The target was an IPExxxVDY family protein from Catalimonadaceae: MTISRELQVSIPCDFDLLGIVTPAREYKLAWSLNQSLGLKLAKSQDLVINFVNDRCIIISNFVFATSHCTFRLLKNKALSGSASDFLLPELKNLDYFLLIKNESDTFELDSYVSRLPTIDAVQSFTTINVNNLDNKENLLF

The starting design was a 69-residue minibinder: MTKKQKEIIKVAKEVVKEYKKGNSEKGEEIQKKFLEENNGEGYDSLDEESEEYKAFDLFYMLLQEFEAQ

Folding the sequences together gives this model.
């Protein structure tokens, strides 16, 4: 059935996504996450996201990669473009995303999530169901 | 290099040194003291062109750089 196939056909998203609300600037947030979560997020080359309407935006990107896991701290509000340009426009209230691509058998998302409330820079956070995002193709970099 | 920049470098090195020893409580204490002495409690709300913003942005950037060494 066409409806059934559409509901099962989705963009493959093999990562976890957390949204963060914070007044903190990106270097402060990255430092806070590093110390609390045992990460080494470092500023990396900005991401260029191309939209179907011939616009592109520039997104701030911090990266920490191991042999089996990659963490990215992504600023939702674009560095370039209009003041209303976002990586995920449907989630304008979230300031940053923590994106985790994991290939390890021993990875436990809950070990990171449980420590987020202890971080002063993190005002609030949420786990995001990527399959429900209108703009999840923006995360396929 | 200005006197303020030299201070920021020194404090950032000290903070990272304590964290690398496992002294996270001491590292946090040093950070808090630096913020208090430099009116940095409102850093997140500062105008990006202000000297205070630039100083704190540099501080956190150096924390990253020194930790990577």
């Amino acid at each position: 059935m066409t409806i059934s196939r559409e509901l099962q056909v989705s963009i493959p998203c093999d990562f976890d996504l957390l949204g963060i609300v914070t007044p903190a600037r990106e270097y402060k947030l990255a430092w806070s996450l590093n110390q609390s979560l045992g990460l080494k997020l470092a500023k990396s080359q900005d991401l260029v996201i191309n939209f179907v309407n011939d616009r592109c935006i520039i997104i701030s990107n911090f990266v920490f990669a191991t042999s089996h896991c990659t963490f990215r701290l992504l600023k939702n509000k674009a560095l370039s473009g209009s003041a209303s340009d976002f990586l995920l426009p449907e989630l304008k209230n979230l300031d940053y995303f923590l994106l985790i691509k994991n290939e390890s058998d021993t990875f436990e998302l809950d070990s990171y999530v449980s420590r987020l409330p202890t971080i002063d820079a993190v005002q609030s956070f949420t786990t995001i169901n990527v399959n429900n995002l209108d703009n999840k193709e923006n995360l396929l970099f | 290099m200005t006197k303020k920049q030299k201070e920021i470098i020194k404090v950032a090195k000290e903070v990272v040194k304590e964290y690398k020893k496992g002294n996270s409580e001491k590292g946090e204490e040093i950070q808090k003291k630096f913020l208090e002495e430099n009116n940095g409690e409102g850093y997140d709300s500062l105008d990006e062109e202000s000297e205070e913003y630039k100083a704190f942005d540099l501080f956190y950037m150096l924390l990253q750089e020194f930790e990577a060494q």

The site comprised a target helix bearing Tyr27, Lys28, Ala30, Trp31, Asn34 and Gln35, the loops on either side (Pro23 to Arg25 and Leu39 to Lys43), and Phe62 on a strand. The binder initially laid its third helix against target Tyr27 and Trp31, with its first two helices also reaching Trp31, while one of its loops met target Pro23, Arg25 and Lys28.

Nothing was measured in a lab: the structures were computed, and each effect was judged from a predicted interface score. Each mutant was made from, and compared with, the best design so far, called the reference.

## Mutant 1: Asp57 to Gln

With Asp57 changed to Gln, predicted affinity rose. This third-helix position only grazed target Tyr27 before and after, though binder Tyr43 gained a backbone hydrogen bond to target Arg25. A neutral amide may suit the aromatic neighbour better than a carboxylate, but the contacts did not establish why. Gln57 was carried forward.

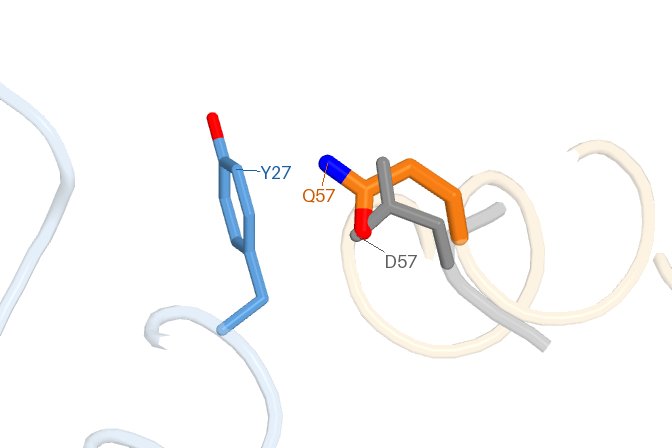
Asp57 to Gln beside target Tyr27, with the old side chain gray, the new one orange and target residues blue. Here and below, any dashes link polar atoms that lie close in one sampled model; only those that persist from model to model count as bonds in the text.

## Mutant 2: Glu67 to Asn

Changing Glu67 to Asn left predicted affinity about the same. Both residues, near the end of the third helix, packed on target Trp31, but the shorter Asn lost the hydrogen bond to target Gln35. That bond seemed dispensable here. The reference kept Glu67.

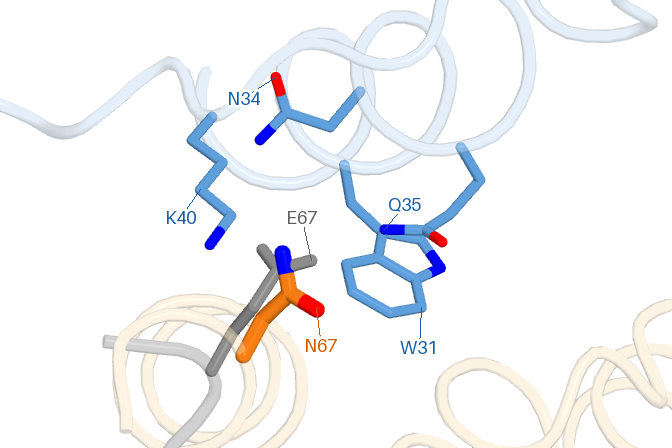
Glu67 to Asn, with target Trp31, Asn34, Gln35 and Lys40.

## Mutant 3: Ile30 to Leu, Gln64 to Asn, Glu67 to Asn

Changing Ile30 to Leu, Gln64 to Asn and Glu67 to Asn together was superior by the score. Binder Gln64 had packed on target Ala42 and hydrogen-bonded to the Lys43 backbone. Asn64 instead engaged the target helix, packing on Ala30 and Trp31 and hydrogen-bonding to Asn34 and the backbones of Tyr27 and Trp31.

Binder Asn67 stayed on target Trp31 and exchanged the Gln35 bond for one to the Leu39 backbone. Position 30, in the binder's second helix, made no lasting contact either way. Short amides plausibly fitted close to the target backbone, though no single change could be credited. All three entered the reference.

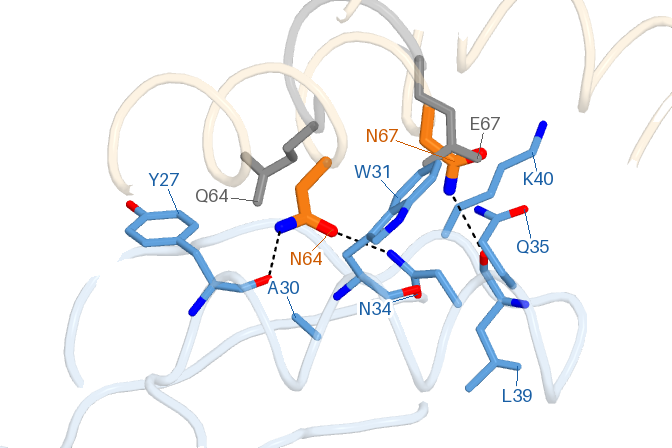
Gln64 to Asn and Glu67 to Asn, with target Tyr27, Ala30, Trp31, Asn34, Gln35, Leu39 and Lys40.

## Mutant 4: Val16 to Tyr

The Val16 to Tyr mutant scored below the reference. Val16, in the first helix, had packed on target Trp31, whereas Tyr hardly reached it. Binder Asn64 gained packing on target Tyr27 but lost Ala30, and binder Asp44 lost packing on target Lys28. The bulky ring may have shifted the fit, and Val16 stayed.

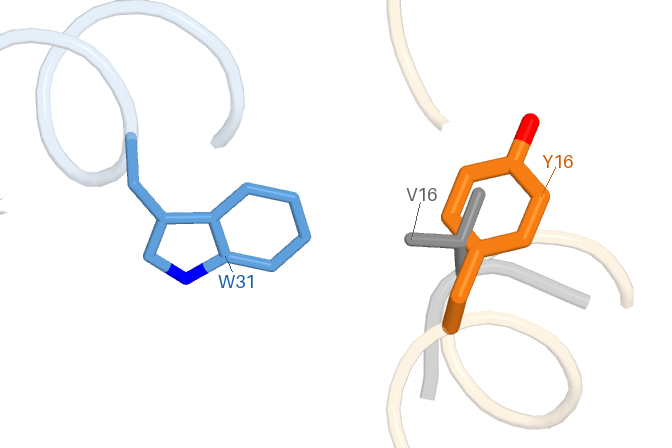
Val16 to Tyr near target Trp31.

## Mutant 5: Leu63 to Ile

When Leu63 became Ile, predicted affinity fell sharply. Both packed on target Trp31 from the third helix, but binder Val16 lost Trp31, Asn64 lost target Ala30, and Asn67 lost its bond to the target Leu39 backbone. Ile branches nearer the main chain, which perhaps disturbed this cluster despite its similar hydrophobicity. Leu63 was retained.

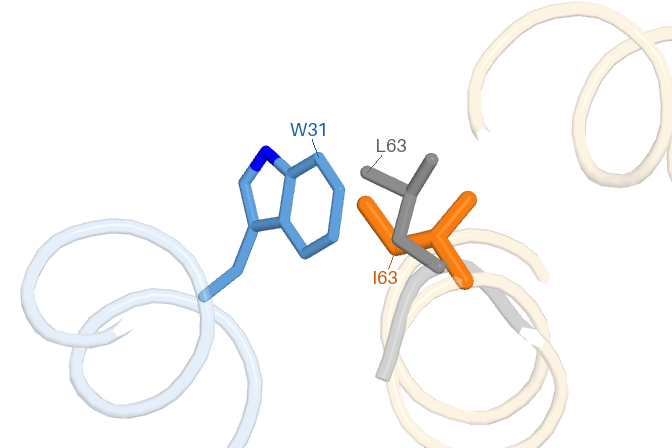
Leu63 to Ile against target Trp31.

## Mutant 6: Asp44 to Pro

Replacing Asp44 with Pro was predicted to be severely damaging. This loop Asp had packed on target Pro23, Ala24 and Lys28, hydrogen-bonded with Arg25 and formed a salt bridge with Lys28. Pro, which lacks both the charge and a backbone NH, kept no stable contact. Binder Tyr43 moved from target Arg25 and Lys28 to Pro23 and Ala24, suggesting a displaced loop. Asp44 remained.

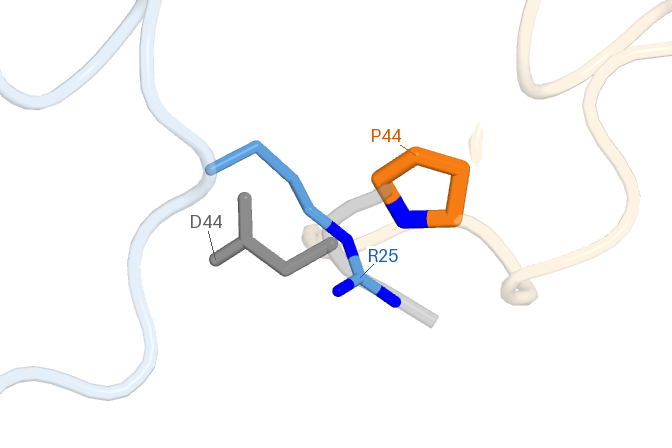
Asp44 to Pro near target Arg25, with the old binder laid onto the new pose.

## Mutant 7: Val15 to Thr, Tyr19 to Gln, Leu63 to Asn

The combination of Val15 to Thr, Tyr19 to Gln and Leu63 to Asn scored far below the reference. All three original residues had packed on target Trp31, and Tyr19 also on Gln35. The mutant could not be placed reliably, so its contacts were unknown. Making the tryptophan's surroundings more polar was a likely cause, and none of the changes was kept.

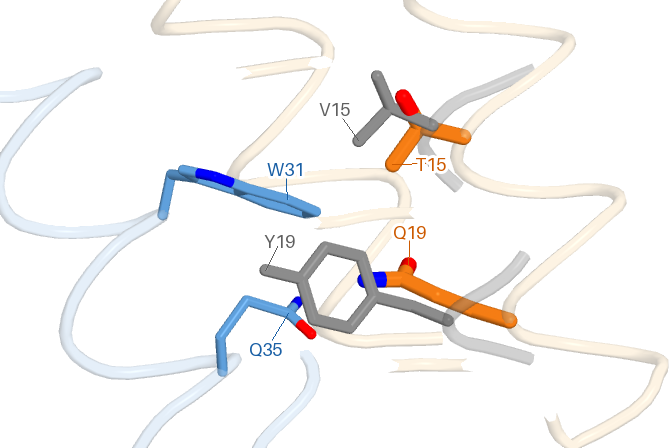
Tyr19 to Gln and Val15 to Thr laid onto the earlier design's pose, with target Trp31 and Gln35.

## Mutant 8: Tyr43 to Trp

Tyr43 to Trp was greatly inferior by the score. Trp still packed on target Arg25 and Lys28 but lost the backbone hydrogen bond to Arg25, and neighbouring Asp44 lost its packing on target Pro23, Ala24 and Lys28. The larger ring probably unseated the binder loop, outweighing a new bond from binder Tyr53 to Arg25. The reference was unchanged.

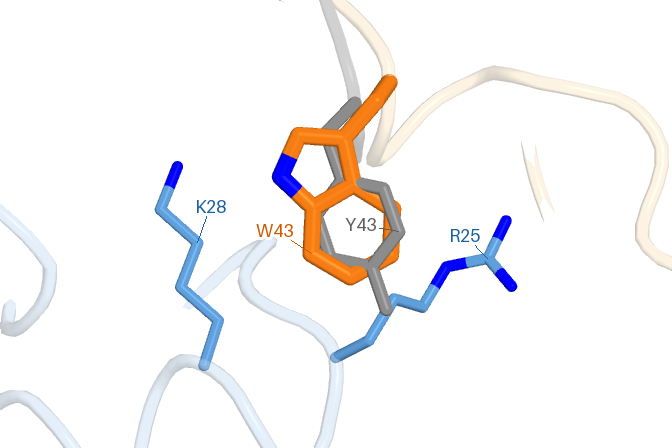
Tyr43 to Trp beside target Arg25 and Lys28.

## Mutant 9: Val15 to Asp

Predicted affinity decreased steeply when Val15 became Asp. Val had packed on target Trp31 from the first helix, while Asp made no consistent contact. Binder Val16 also lost its packing on that ring, and binder Gln31 its hydrogen bond to it. A charge was apparently unwelcome in this nonpolar patch, and Val15 stayed.

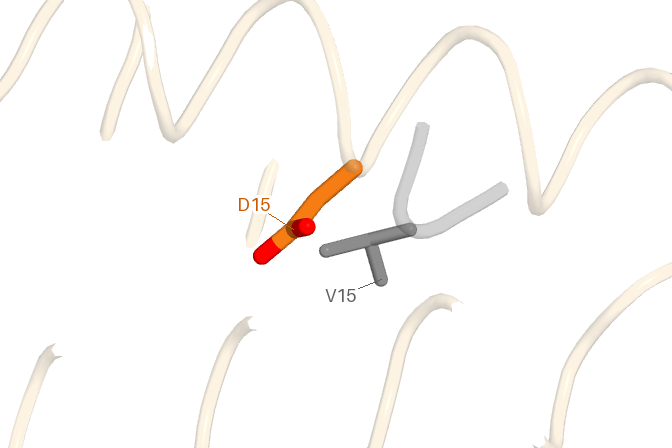
Val15 to Asp, with the old binder laid onto the new pose and no target residue close enough to draw.

## Mutant 10: Tyr53 to Glu

Changing Tyr53 to Glu made predicted affinity fall a long way. Both packed on target Arg25 from the third helix, and Glu added a salt bridge. However, binder Tyr43 lost its packing and backbone bond to Arg25, and binder Val16 lost target Trp31. The aromatic ring may have held the arginine in place for the loop, which a charge pair could not do. Tyr53 was kept.

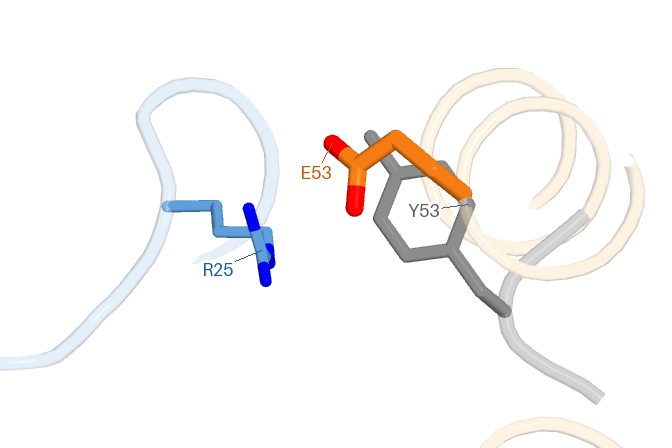
Tyr53 to Glu beside target Arg25.

## Mutant 11: Tyr19 to Leu, Tyr60 to Phe, Leu63 to Phe

Together, Tyr19 to Leu, Tyr60 to Phe and Leu63 to Phe were predicted to be highly damaging. All three positions had packed on target Trp31, with Tyr60 also covering Tyr27 and Lys28. No dependable pose emerged. Hydrophobicity alone seemed insufficient, but altered shapes and lost hydroxyls could not be told apart as causes. The mutant was discarded.

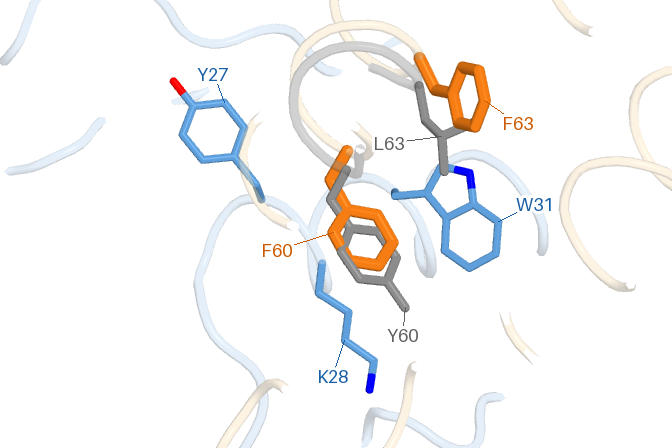
Tyr60 to Phe and Leu63 to Phe, with target Tyr27, Lys28 and Trp31.

## Mutant 12: Asn67 to Glu

Returning Asn67 to Glu decreased predicted affinity. Glu still packed on target Trp31 but bonded to Asn34 and Gln35 instead of the Leu39 backbone. Binder Asn64 lost its packing on target Ala30 and Trp31 and its bond to the Trp31 backbone. Since these two residues had scored alike at position 67 alongside Gln64, the advantage of Asn67 seemed to depend on its partners, probably Asn64. Asn67 stayed.

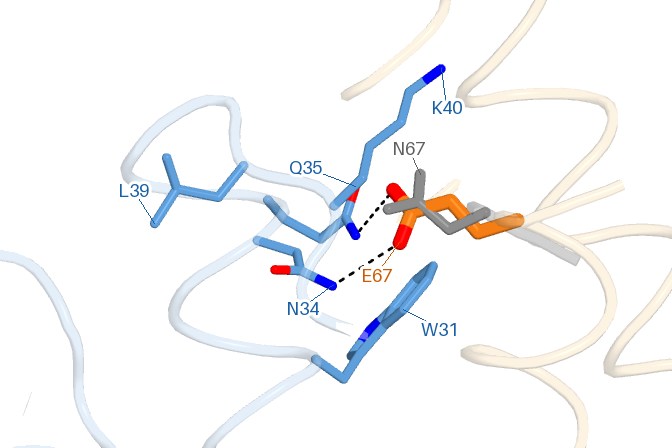
Asn67 to Glu, with target Trp31, Asn34, Gln35, Leu39 and Lys40.

## Mutant 13: Gly27 to Ala

Gly27 to Ala was predicted to be advantageous. Neither residue, in the binder's second helix, held contact with the target. Binder Tyr19 traded packing on target Trp31 for a hydrogen bond to the Gln35 backbone. Ala favors helices more than Gly does, so it may have steadied the fold. Ala27 joined the reference.

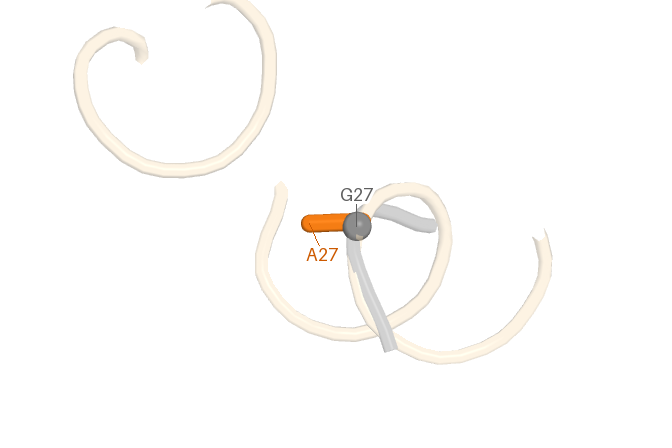
Gly27 to Ala, with no target residue close enough to draw.

## Mutant 14: Glu48 to Gly, Tyr60 to Lys, Leu63 to Met

With Glu48 to Gly, Tyr60 to Lys and Leu63 to Met, predicted affinity fell drastically, and the pose was uncertain. The changes removed the loop carboxylate paired with target Arg25, put a positive charge where a ring had met target Lys28, and altered a partner of target Trp31. Any of these could have contributed, and none was adopted.

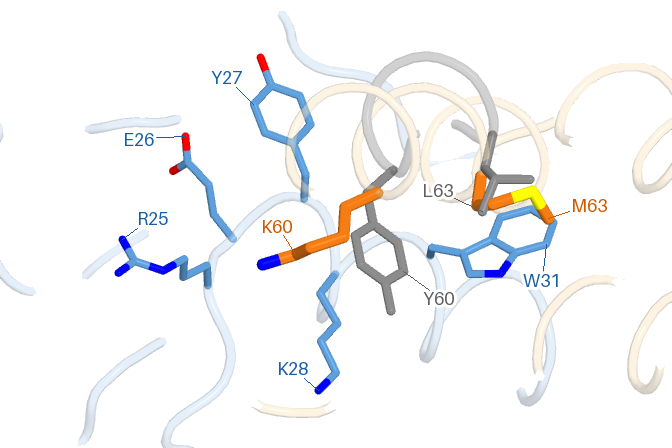
Tyr60 to Lys and Leu63 to Met laid onto the earlier design's pose, with target Arg25, Glu26, Tyr27, Lys28 and Trp31.

## Mutant 15: Gln57 to Asp, Asn64 to Gln, Asn67 to Leu

Gln57 to Asp, Asn64 to Gln and Asn67 to Leu together scored far below the reference, with no trustworthy pose. Gln57 had by then been packing on target Tyr27, and both asparagines had bonded to the target backbone, which a Leu side chain cannot do. Disrupting that network was a plausible cause, though the changes were not separated. The reference stood.

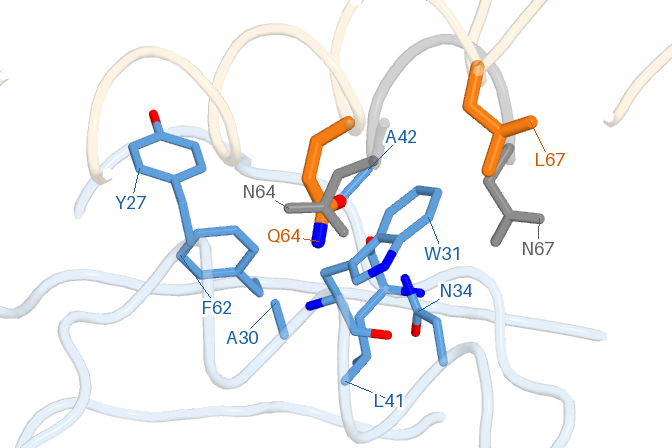
Asn64 to Gln and Asn67 to Leu, with target Tyr27, Ala30, Trp31, Asn34, Leu41, Ala42 and Phe62.

## Mutant 16: Ser45 to Thr

Ser45 to Thr was predicted to be tolerated, scoring about level with the reference. Both loop residues merely brushed target Arg25, so the extra methyl group apparently had little to act on. Ser45 remained.

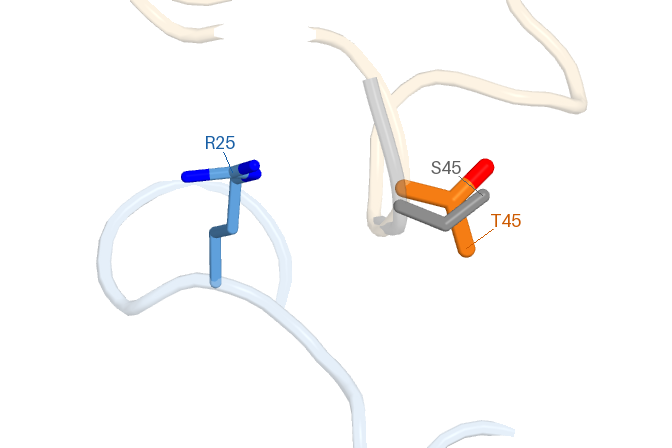
Ser45 to Thr near target Arg25.

## Mutant 17: Phe56 to Leu

Predicted affinity increased when Phe56 became Leu. Neither residue, in the third helix, made lasting target contact. Binder Tyr19 and Gln31 gained packing on target Trp31 while Val16 lost it, Tyr19 lost its bond to the target Gln35 backbone, and Asp44 lost one bond to target Arg25. The smaller side chain may have let the helices resettle, but these mixed shifts did not explain the gain. Leu56 was kept.

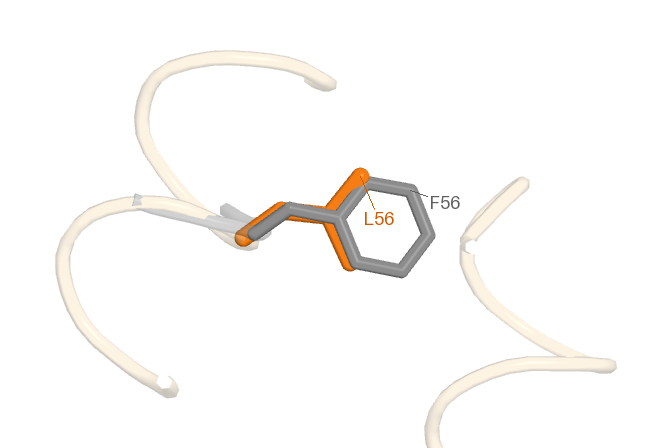
Phe56 to Leu, with no target residue close enough to draw.

## The final design

Mutant 17 was the best overall, scoring far above the start with a confidently predicted interface. It carried Ala27, Leu30, Leu56, Gln57, Asn64 and Asn67.

Its sequence was: MTKKQKEIIKVAKEVVKEYKKGNSEKAEELQKKFLEENNGEGYDSLDEESEEYKALQLFYMLLNEFNAQ

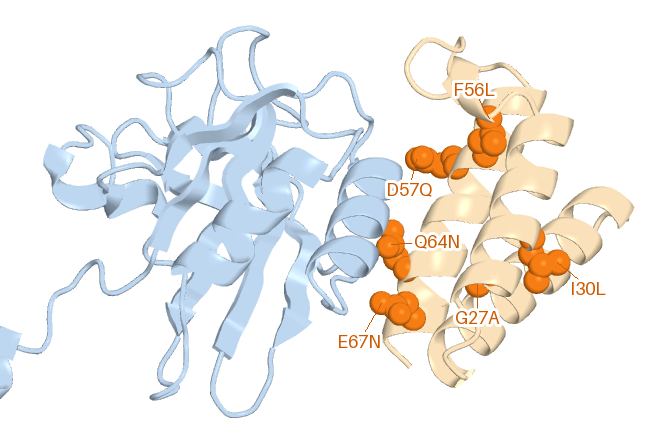
The whole final complex, with the target pale blue, the binder pale orange and side chains that differ from the start as orange spheres.

## What this target wants

The predictions favored a closely fitted surround for target Trp31, supplied by binder Tyr19, Gln31, Tyr60, Leu63, Asn64 and Asn67, with small nonpolar side chains at 15 and 16. Short amides at 64 and 67 reached the target backbone, while Gln57, Tyr60 and Met61 covered target Tyr27. Tyr19 and Tyr60 were changed only in combinations, so their individual requirements remained uncertain.

At target Arg25 and Lys28, the predictions favored tyrosines at binder positions 43 and 53 and Asp at 44, with Glu48 supplying another salt bridge. Away from the interface, they preferred Ala27 and Leu56.

They argued against extra bulk at 16 or 43, Asp at 15, Ile at 63, Pro at 44, Glu at 67 alongside Asn64, and trading the Tyr53 ring for a salt bridge.